Ranking nanobody variants against a Gracilibacillus competence protein

An isoleucine sat at the center of the site, a hydrophobic side chain on a strand that followed a short, acidic stretch of chain. It belonged to the target, a competence protein from Gracilibacillus, and the binder was a 124-residue nanobody. All structures and outcomes here were computed, and no statement about binding was tested by experiment.

Target sequence: MRNNYRITPDTMAIFPLYDAMYQSSILEYDQIISSEERPIDIIQENCLHYGSSYHGRKVAVQHHLEFRQKIPVPIQPTQNIYTFPTQSTTSFDCIWLFFHAIKYIENKEQQSTITFINGQTVNMETSYYTIQKQYNRTGMVKVLMEQLM

Starting nanobody: QVQLVESGGGLVQAGGSLRLSCAASGFTDDTNDDAWFRRAPGKEREFVAAISWYYSLTYYTDSVKGRFTISRDHAKNTVSLQMNSLRPEDTAVYYCARGHLVKRITLEEEYDYWGQGTRVTVSA

Structure prediction before any mutation:
Amino acid sequence: MRNNYRITPDTMAIFPLYDAMYQSSILEYDQIISSEERPIDIIQENCLHYGSSYHGRKVAVQHHLEFRQKIPVPIQPTQNIYTFPTQSTTSFDCIWLFFHAIKYIENKEQQSTITFINGQTVNMETSYYTIQKQYNRTGMVKVLMEQLM
Amino acid sequence: QVQLVESGGGLVQAGGSLRLSCAASGFTDDTNDDAWFRRAPGKEREFVAAISWYYSLTYYTDSVKGRFTISRDHAKNTVSLQMNSLRPEDTAVYYCARGHLVKRITLEEEYDYWGQGTRVTVSA
Repeated sequence: MRNNYRITPDTMAIFPLYDAMYQSSILEYDQIISSEERPIDIIQENCLHYGSSYHGRKVAVQHHLEFRQKIPVPIQPTQNIYTFPTQSTTSFDCIWLFFHAIKYIENKEQQSTITFINGQTVNMETSYYTIQKQYNRTGMVKVLMEQLM
Repeated sequence: QVQLVESGGGLVQAGGSLRLSCAASGFTDDTNDDAWFRRAPGKEREFVAAISWYYSLTYYTDSVKGRFTISRDHAKNTVSLQMNSLRPEDTAVYYCARGHLVKRITLEEEYDYWGQGTRVTVSA
């Protein structure tokens, strides 16, 4: 029996894996968890857990902020949990980053470097411009949710 | 035939530095998470630091954050622990551990392979 991963305030990033058993590596403040679930399945199940479908949340964000692709998703606004994809959500290389967990985003040579609140750094192939834009858009989603709630 | 061998332990004064090294041999697959654990006299073995295979994510127990750095040299098949600003409470036998894509990186039961340990003594 599989246990579904529960997104919490400790969740910092969800990485896709290309492994026979594990499909996600989940970075938490104090640990790494390997999961058999795909990143998108984790996002979708946690949206349902916290009260509404992933699709519905995306459509609401699009309605208010007119984003068309790579829509940031409020997972649980009351716990300050917001996430954004780094690429198309159907891409095998799509990483989900959590807004509260990012301390710095830096452009270092030909890579984006993210420093999380626990000091961990990760280099990404997604451009600095794209990561910074997605972070800023997620900040707009947070402001929106605080106004609607 | 798989083996992990630690080296670099010794006696050092408080405030000093040591670099531990773990040489891995005989492993046929590359997808391994690596960690350092330690056992102080009269205490249970505790997690110190880990580095994941995917994305080289690193984790540290709170008492060593900012002082210790784990790193991996893929070409030499070694994992190292740079220990700075050492304190008497860092005195322990340090063990290198390896597991294939461990489920929870900080839990010792997730690691299948262990070295024999190297002693680190930090004098006041």

Residues were numbered sequentially along each chain, not by an antibody scheme. In the starting model, the binder's CDR2 lay against target Phe15, Leu17 and the stretch from Leu27 to that central Ile32, and hydrogen-bonded to target Gln120. CDR3 paired its backbone with target Ile32 and Ser34 and reached the target loop carrying Asp19 and Tyr22.

The first variant combined L101G and I105Y in CDR3, and it was predicted to bind more weakly than the start. Binder Leu101 had rested against target Asp19 and Tyr22, while binder Ile105 had met target Ile32 through both backbone and side chain. The variant could not be placed reliably on the target. Glycine may have removed useful packing, or tyrosine may have crowded the strand, but the two effects could not be separated.

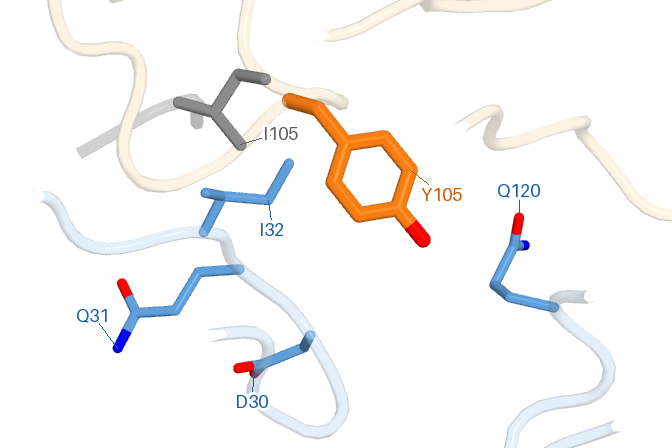
I105Y beside target Asp30, Gln31, Ile32 and Gln120, with the old side chain in gray, the new one in orange and target residues in blue. Only one of the repeated predictions is pictured each time, with dashes for its possible hydrogen bonds; the discussion ignores those that don't recur across predictions.

With S52T in CDR2, the modelled interface improved. The serine had only grazed target Ile32, whereas threonine packed against it, probably thanks to its extra methyl group. Binder His100 also gained a hydrogen bond to target Asp19, and binder Lys103 reached target Tyr22, although binder Tyr59 let go of target Leu27 and Glu28. This variant became the running best.

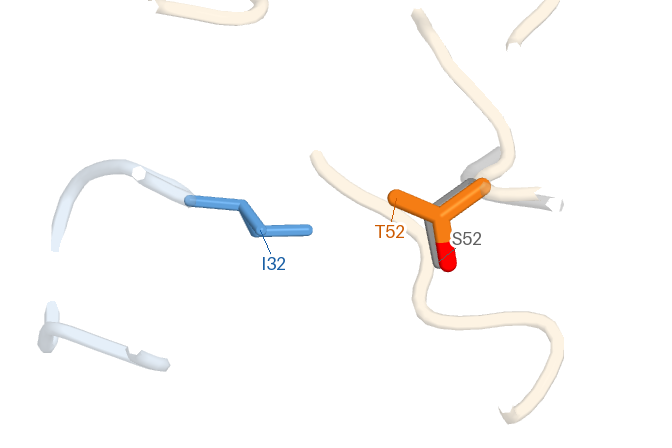
S52T next to target Ile32.

Y54V, also in CDR2, came out far behind in the prediction. Binder Tyr54 had lain against target Leu17 and hydrogen-bonded to the backbone of target Tyr18. With valine, no dependable binding arrangement emerged, which suggested that a short, branched side chain could not replace the ring at this loop.

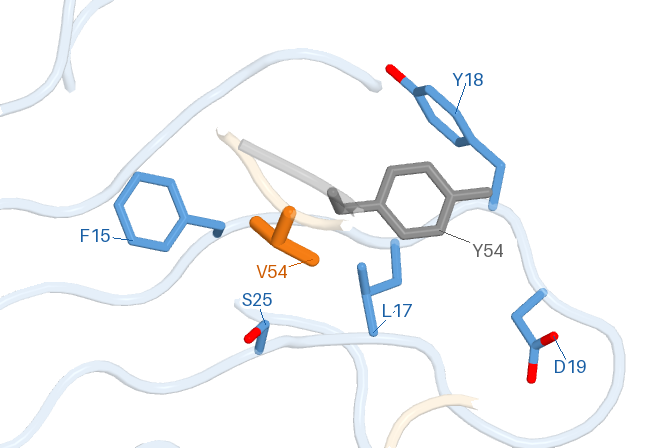
Y54V with target Phe15, Leu17, Tyr18, Asp19 and Ser25.

Pairing Y54M with L57Y gave a design expected to be a much weaker binder than the running best. Besides removing the ring at position 54, it put a larger side chain where binder Leu57 had fitted against target Phe15 and Ile32. The complex was too uncertain to read new contacts from, and either substitution could have been responsible.

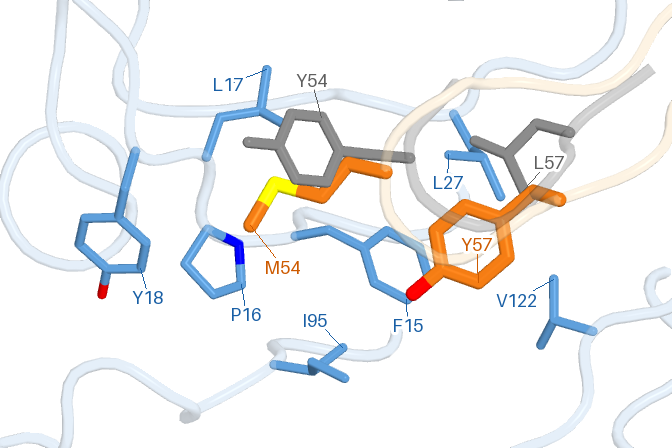
Y54M and L57Y among target residues including Phe15, Leu17, Tyr18 and Leu27.

The variant carrying W53Y in CDR2 and L101I in CDR3 was predicted to bind more tightly. Neither tryptophan nor tyrosine at position 53 kept a lasting contact with the target, and isoleucine at 101 lay against target Asp19 and Tyr22 just as leucine had. Binder Tyr55 gained packing against target Pro16, while binder Arg104 lost its contact with target Ile33. These shifts did not clearly explain the gain. Both substitutions were carried forward.

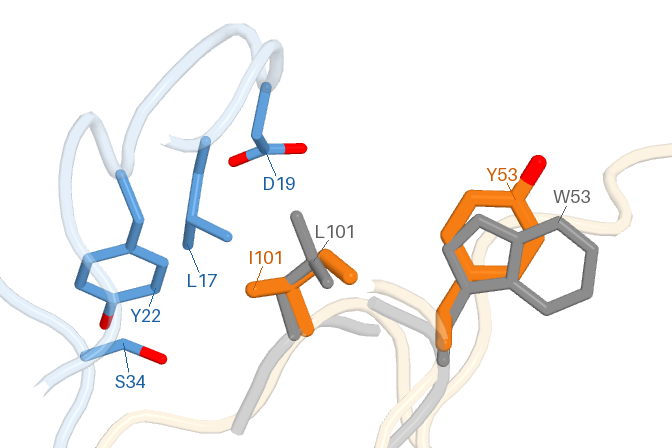
W53Y and L101I with target Leu17, Asp19, Tyr22 and Ser34.

When T58I and R104K were made together, the modelled interface deteriorated sharply. Isoleucine at CDR2 position 58 kept the backbone hydrogen bond to target Gln120 but lacked the hydroxyl for the side-chain bond. In CDR3, Arg104 had hydrogen-bonded to target Gln31, whereas lysine merely brushed Gln31 and Ile32. Binder Ile101 and Val102 gained backbone bonds to target Ser34, but binder Thr52, Tyr54 and His100 lost contacts with target Ile32, Tyr18 and Asp19, respectively. The nanobody seemed to have shifted, and neither substitution could be singled out.

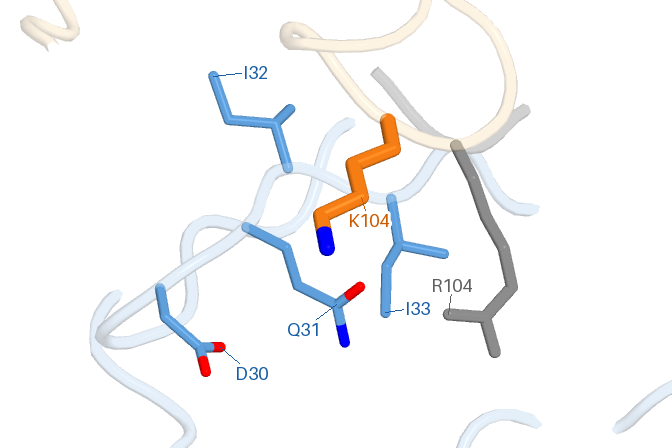
R104K along target Asp30, Gln31, Ile32 and Ile33.

K103S in CDR3 made the modelled interaction much weaker. In the running best, binder Lys103 was hydrogen-bonded to target Ser34, backbone to backbone. Serine could in principle make that bond too, yet the variant found no well-defined position on the target. The long lysine side chain may have supported the loop, but the contacts did not establish why it mattered.

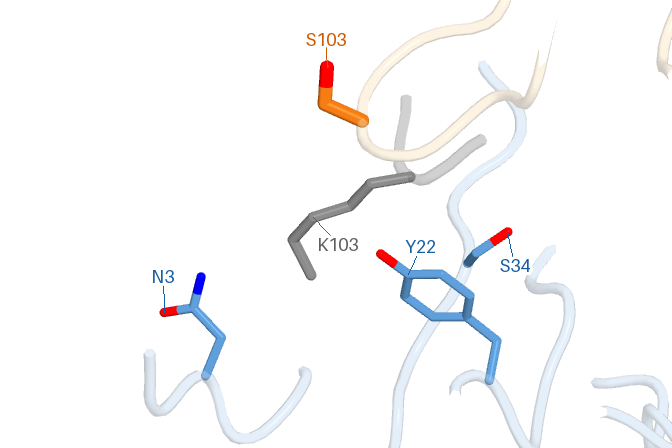
K103S near target Asn3, Tyr22 and Ser34.

The CDR2 variant Y55F was predicted to bind far more weakly. Binder Tyr55 had packed against target Phe15 and Pro16 and hydrogen-bonded to the Pro16 backbone. Phenylalanine stayed on Phe15 but lost Pro16 and touched target Ile95 instead. Since only the hydroxyl was removed, its hydrogen bond probably held the ring in place.

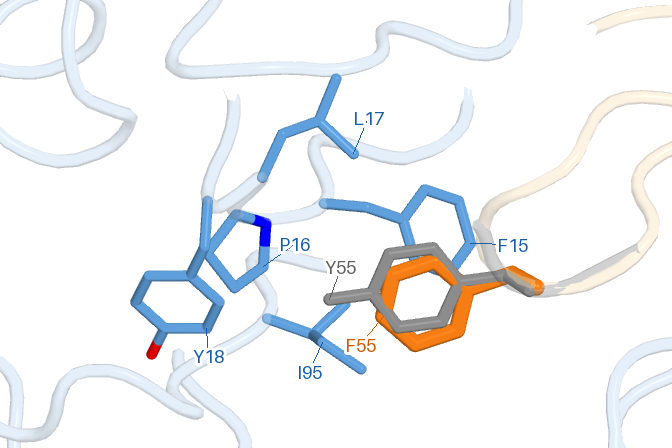
Y55F with target Phe15, Pro16, Leu17, Tyr18 and Ile95.

Y55D, at the same position, came out behind the running best in the prediction. Aspartate, short and charged, made no persistent contact with this largely nonpolar patch. Binder Tyr54 traded target Tyr18 for Phe15, while binder Leu57 reached target Leu27 and the backbone of binder Tyr60 bonded to target Gln120. That rearrangement may have been why the penalty was smaller than with phenylalanine.

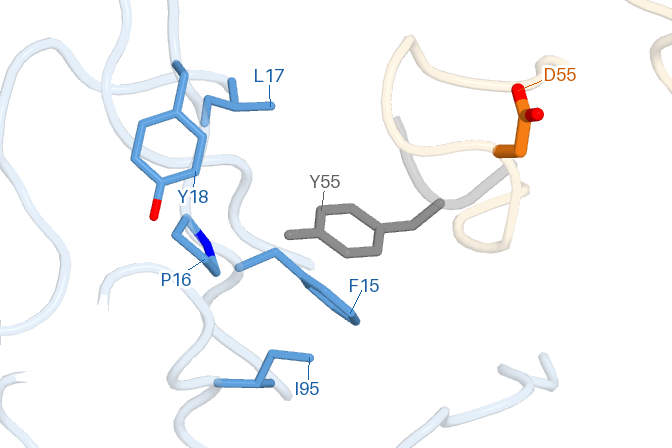
Y55D beside the target segment from Phe15 to Tyr18, along with Ile95.

With K103Y, the nanobody was expected to be a far weaker binder. Its placement became uncertain, so the backbone pairing with target Ser34 could no longer be confirmed. A large aromatic residue had fared as poorly as a small polar one, hinting that lysine's charge or flexible reach mattered more than bulk.

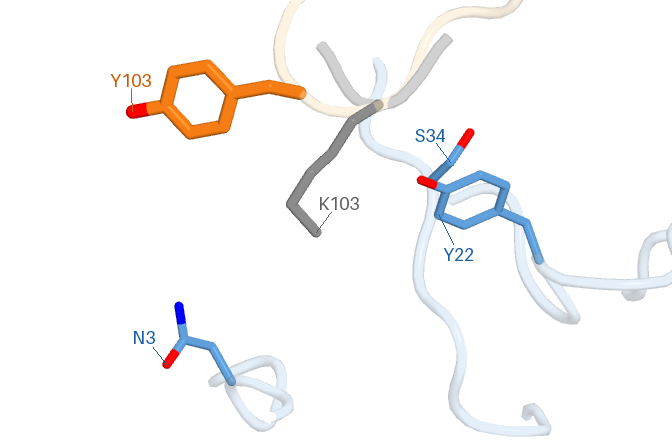
K103Y with target Asn3, Tyr22 and Ser34.

Y59R in CDR2 came out ahead in the prediction. Tyrosine had packed against target Asp30 and Ile32 and bonded to the Asp30 backbone. Arginine preserved the packing and bonded to the backbone of target Glu28 instead. Its positive charge plausibly suited this acidic stretch, although no salt bridge was seen. In CDR3, Ile105 and Thr106 also gained hydrogen bonds to target Gln31. The substitution joined the running best.

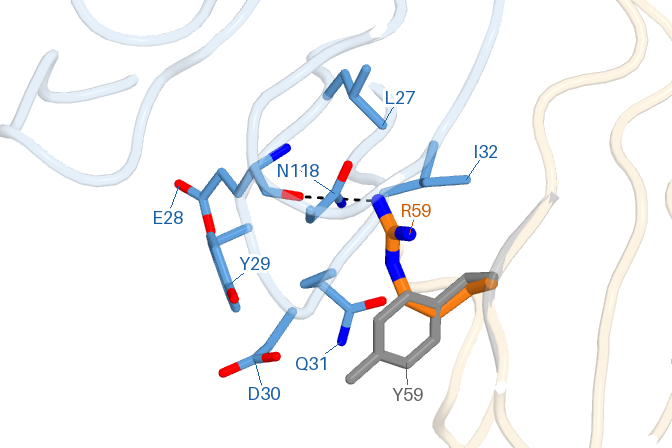
Y59R against the target stretch from Leu27 to Ile32, with target Asn118.

The modelled interaction got weaker with Y54R. Arginine still lay against target Leu17 and Tyr18 but lost the hydrogen bond to the Tyr18 backbone. New packing of binder Leu57 against target Gln120 and of binder Arg59 against target Gln31 did not compensate. A flexible, charged chain may have matched this loop less well than a flat ring.

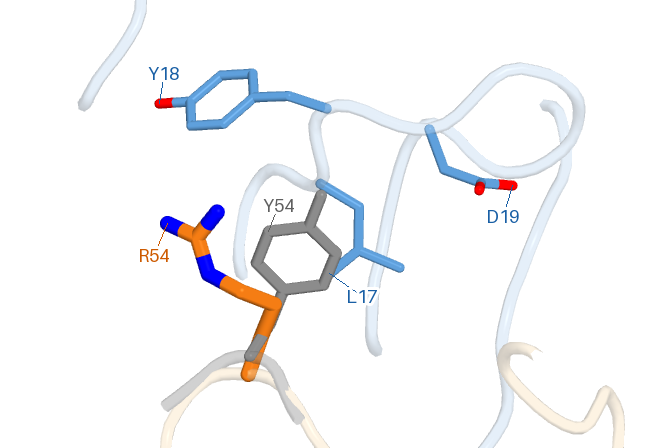
Y54R at target Leu17, Tyr18 and Asp19.

T106L in CDR3 was predicted to bind more weakly than the running best. Binder Thr106 had hydrogen-bonded to target Gln31 through both backbone and side chain. Leucine retained only the packing, and neighboring Ile105 lost its own backbone bond to Gln31. The glutamine's amide apparently favored a small polar partner here.

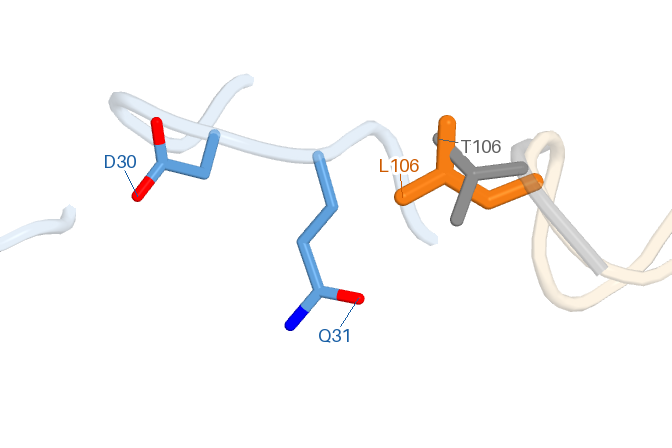
T106L next to target Asp30 and Gln31.

Combining Y54F with T58L left the predicted binding about the same, and the running best was retained. Phenylalanine kept the packing against target Leu17 and Tyr18 without the hydrogen bond, and leucine kept only the backbone bond to target Gln120. Binder Tyr55 gained contact with target Leu17, while binder Arg59 lost target Ile32. Unless the substitutions offset each other, both hydroxyls were dispensable. That pointed to the ring as the useful feature at position 54, and to R104K or isoleucine's shape as the trouble in the earlier T58I variant.

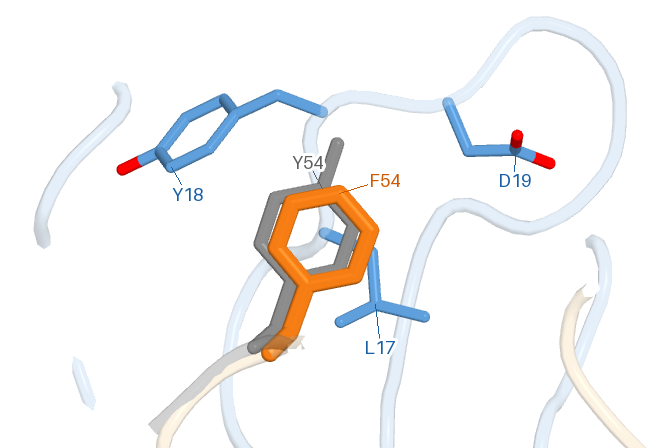
Y54F alongside target Leu17, Tyr18 and Asp19.

The variant with Y55N and K103G fell far behind in the prediction. Binder Tyr55 had engaged target Phe15 and Pro16, and binder Lys103 had rested on target Tyr22 while pairing with target Ser34. No trustworthy complex was obtained with asparagine and glycine in their places. Both positions had been sensitive to single substitutions, so either or both could have contributed.

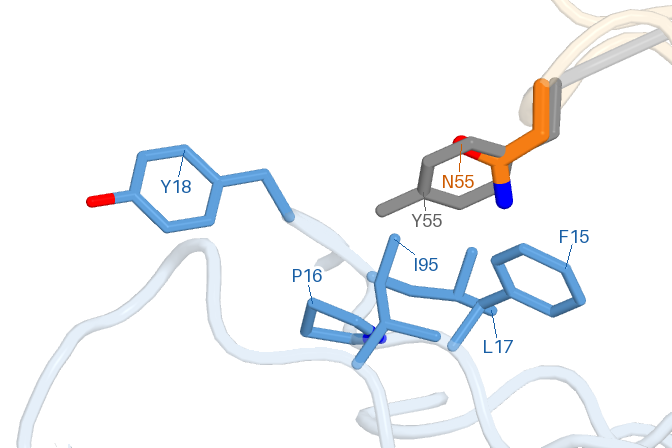
Y55N among target Phe15, Pro16, Leu17, Tyr18 and Ile95.

The best design overall carried S52T, W53Y, Y59R and L101I. Its interface was modelled with confidence, and it was predicted to bind far more tightly than the start.

Final nanobody: QVQLVESGGGLVQAGGSLRLSCAASGFTDDTNDDAWFRRAPGKEREFVAAITYYYSLTRYTDSVKGRFTISRDHAKNTVSLQMNSLRPEDTAVYYCARGHIVKRITLEEEYDYWGQGTRVTVSA

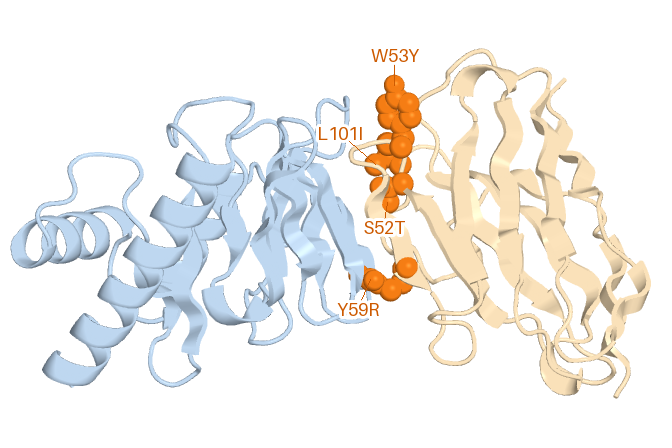
The whole final complex, with the target in pale blue, the binder in pale orange and the side chains that differ from the start as orange spheres.

In CDR2, the predictions favored an aromatic ring at position 54 against target Leu17 and Tyr18, and tyrosine at 55, with its ring on target Phe15 and its hydroxyl within reach of the Pro16 backbone. Around target Ile32 they preferred threonine to serine at binder position 52, and arginine to tyrosine at 59, beside the target's acidic Glu28 and Asp30. Binder Leu57 added nonpolar packing but was never varied alone. Position 58 bonded to target Gln120 through its backbone and accepted leucine alongside Y54F.

In CDR3, the favored design paired its backbone with the target strand from Gln31 to Ser34, with lysine at 103 and a small hydrogen-bonding threonine at 106. Binder His100 and Ile101 met the target's Asp19 loop, while binder Arg104 and Ile105 lay along the strand, although no variant isolated their contributions. The predictions argued against removing the ring at 54, replacing Tyr55 even with phenylalanine, exchanging Lys103 for a small or aromatic residue, and putting leucine at 106. The like charges of binder Asp62 and target Asp30 remained close together, a possible liability that went untested.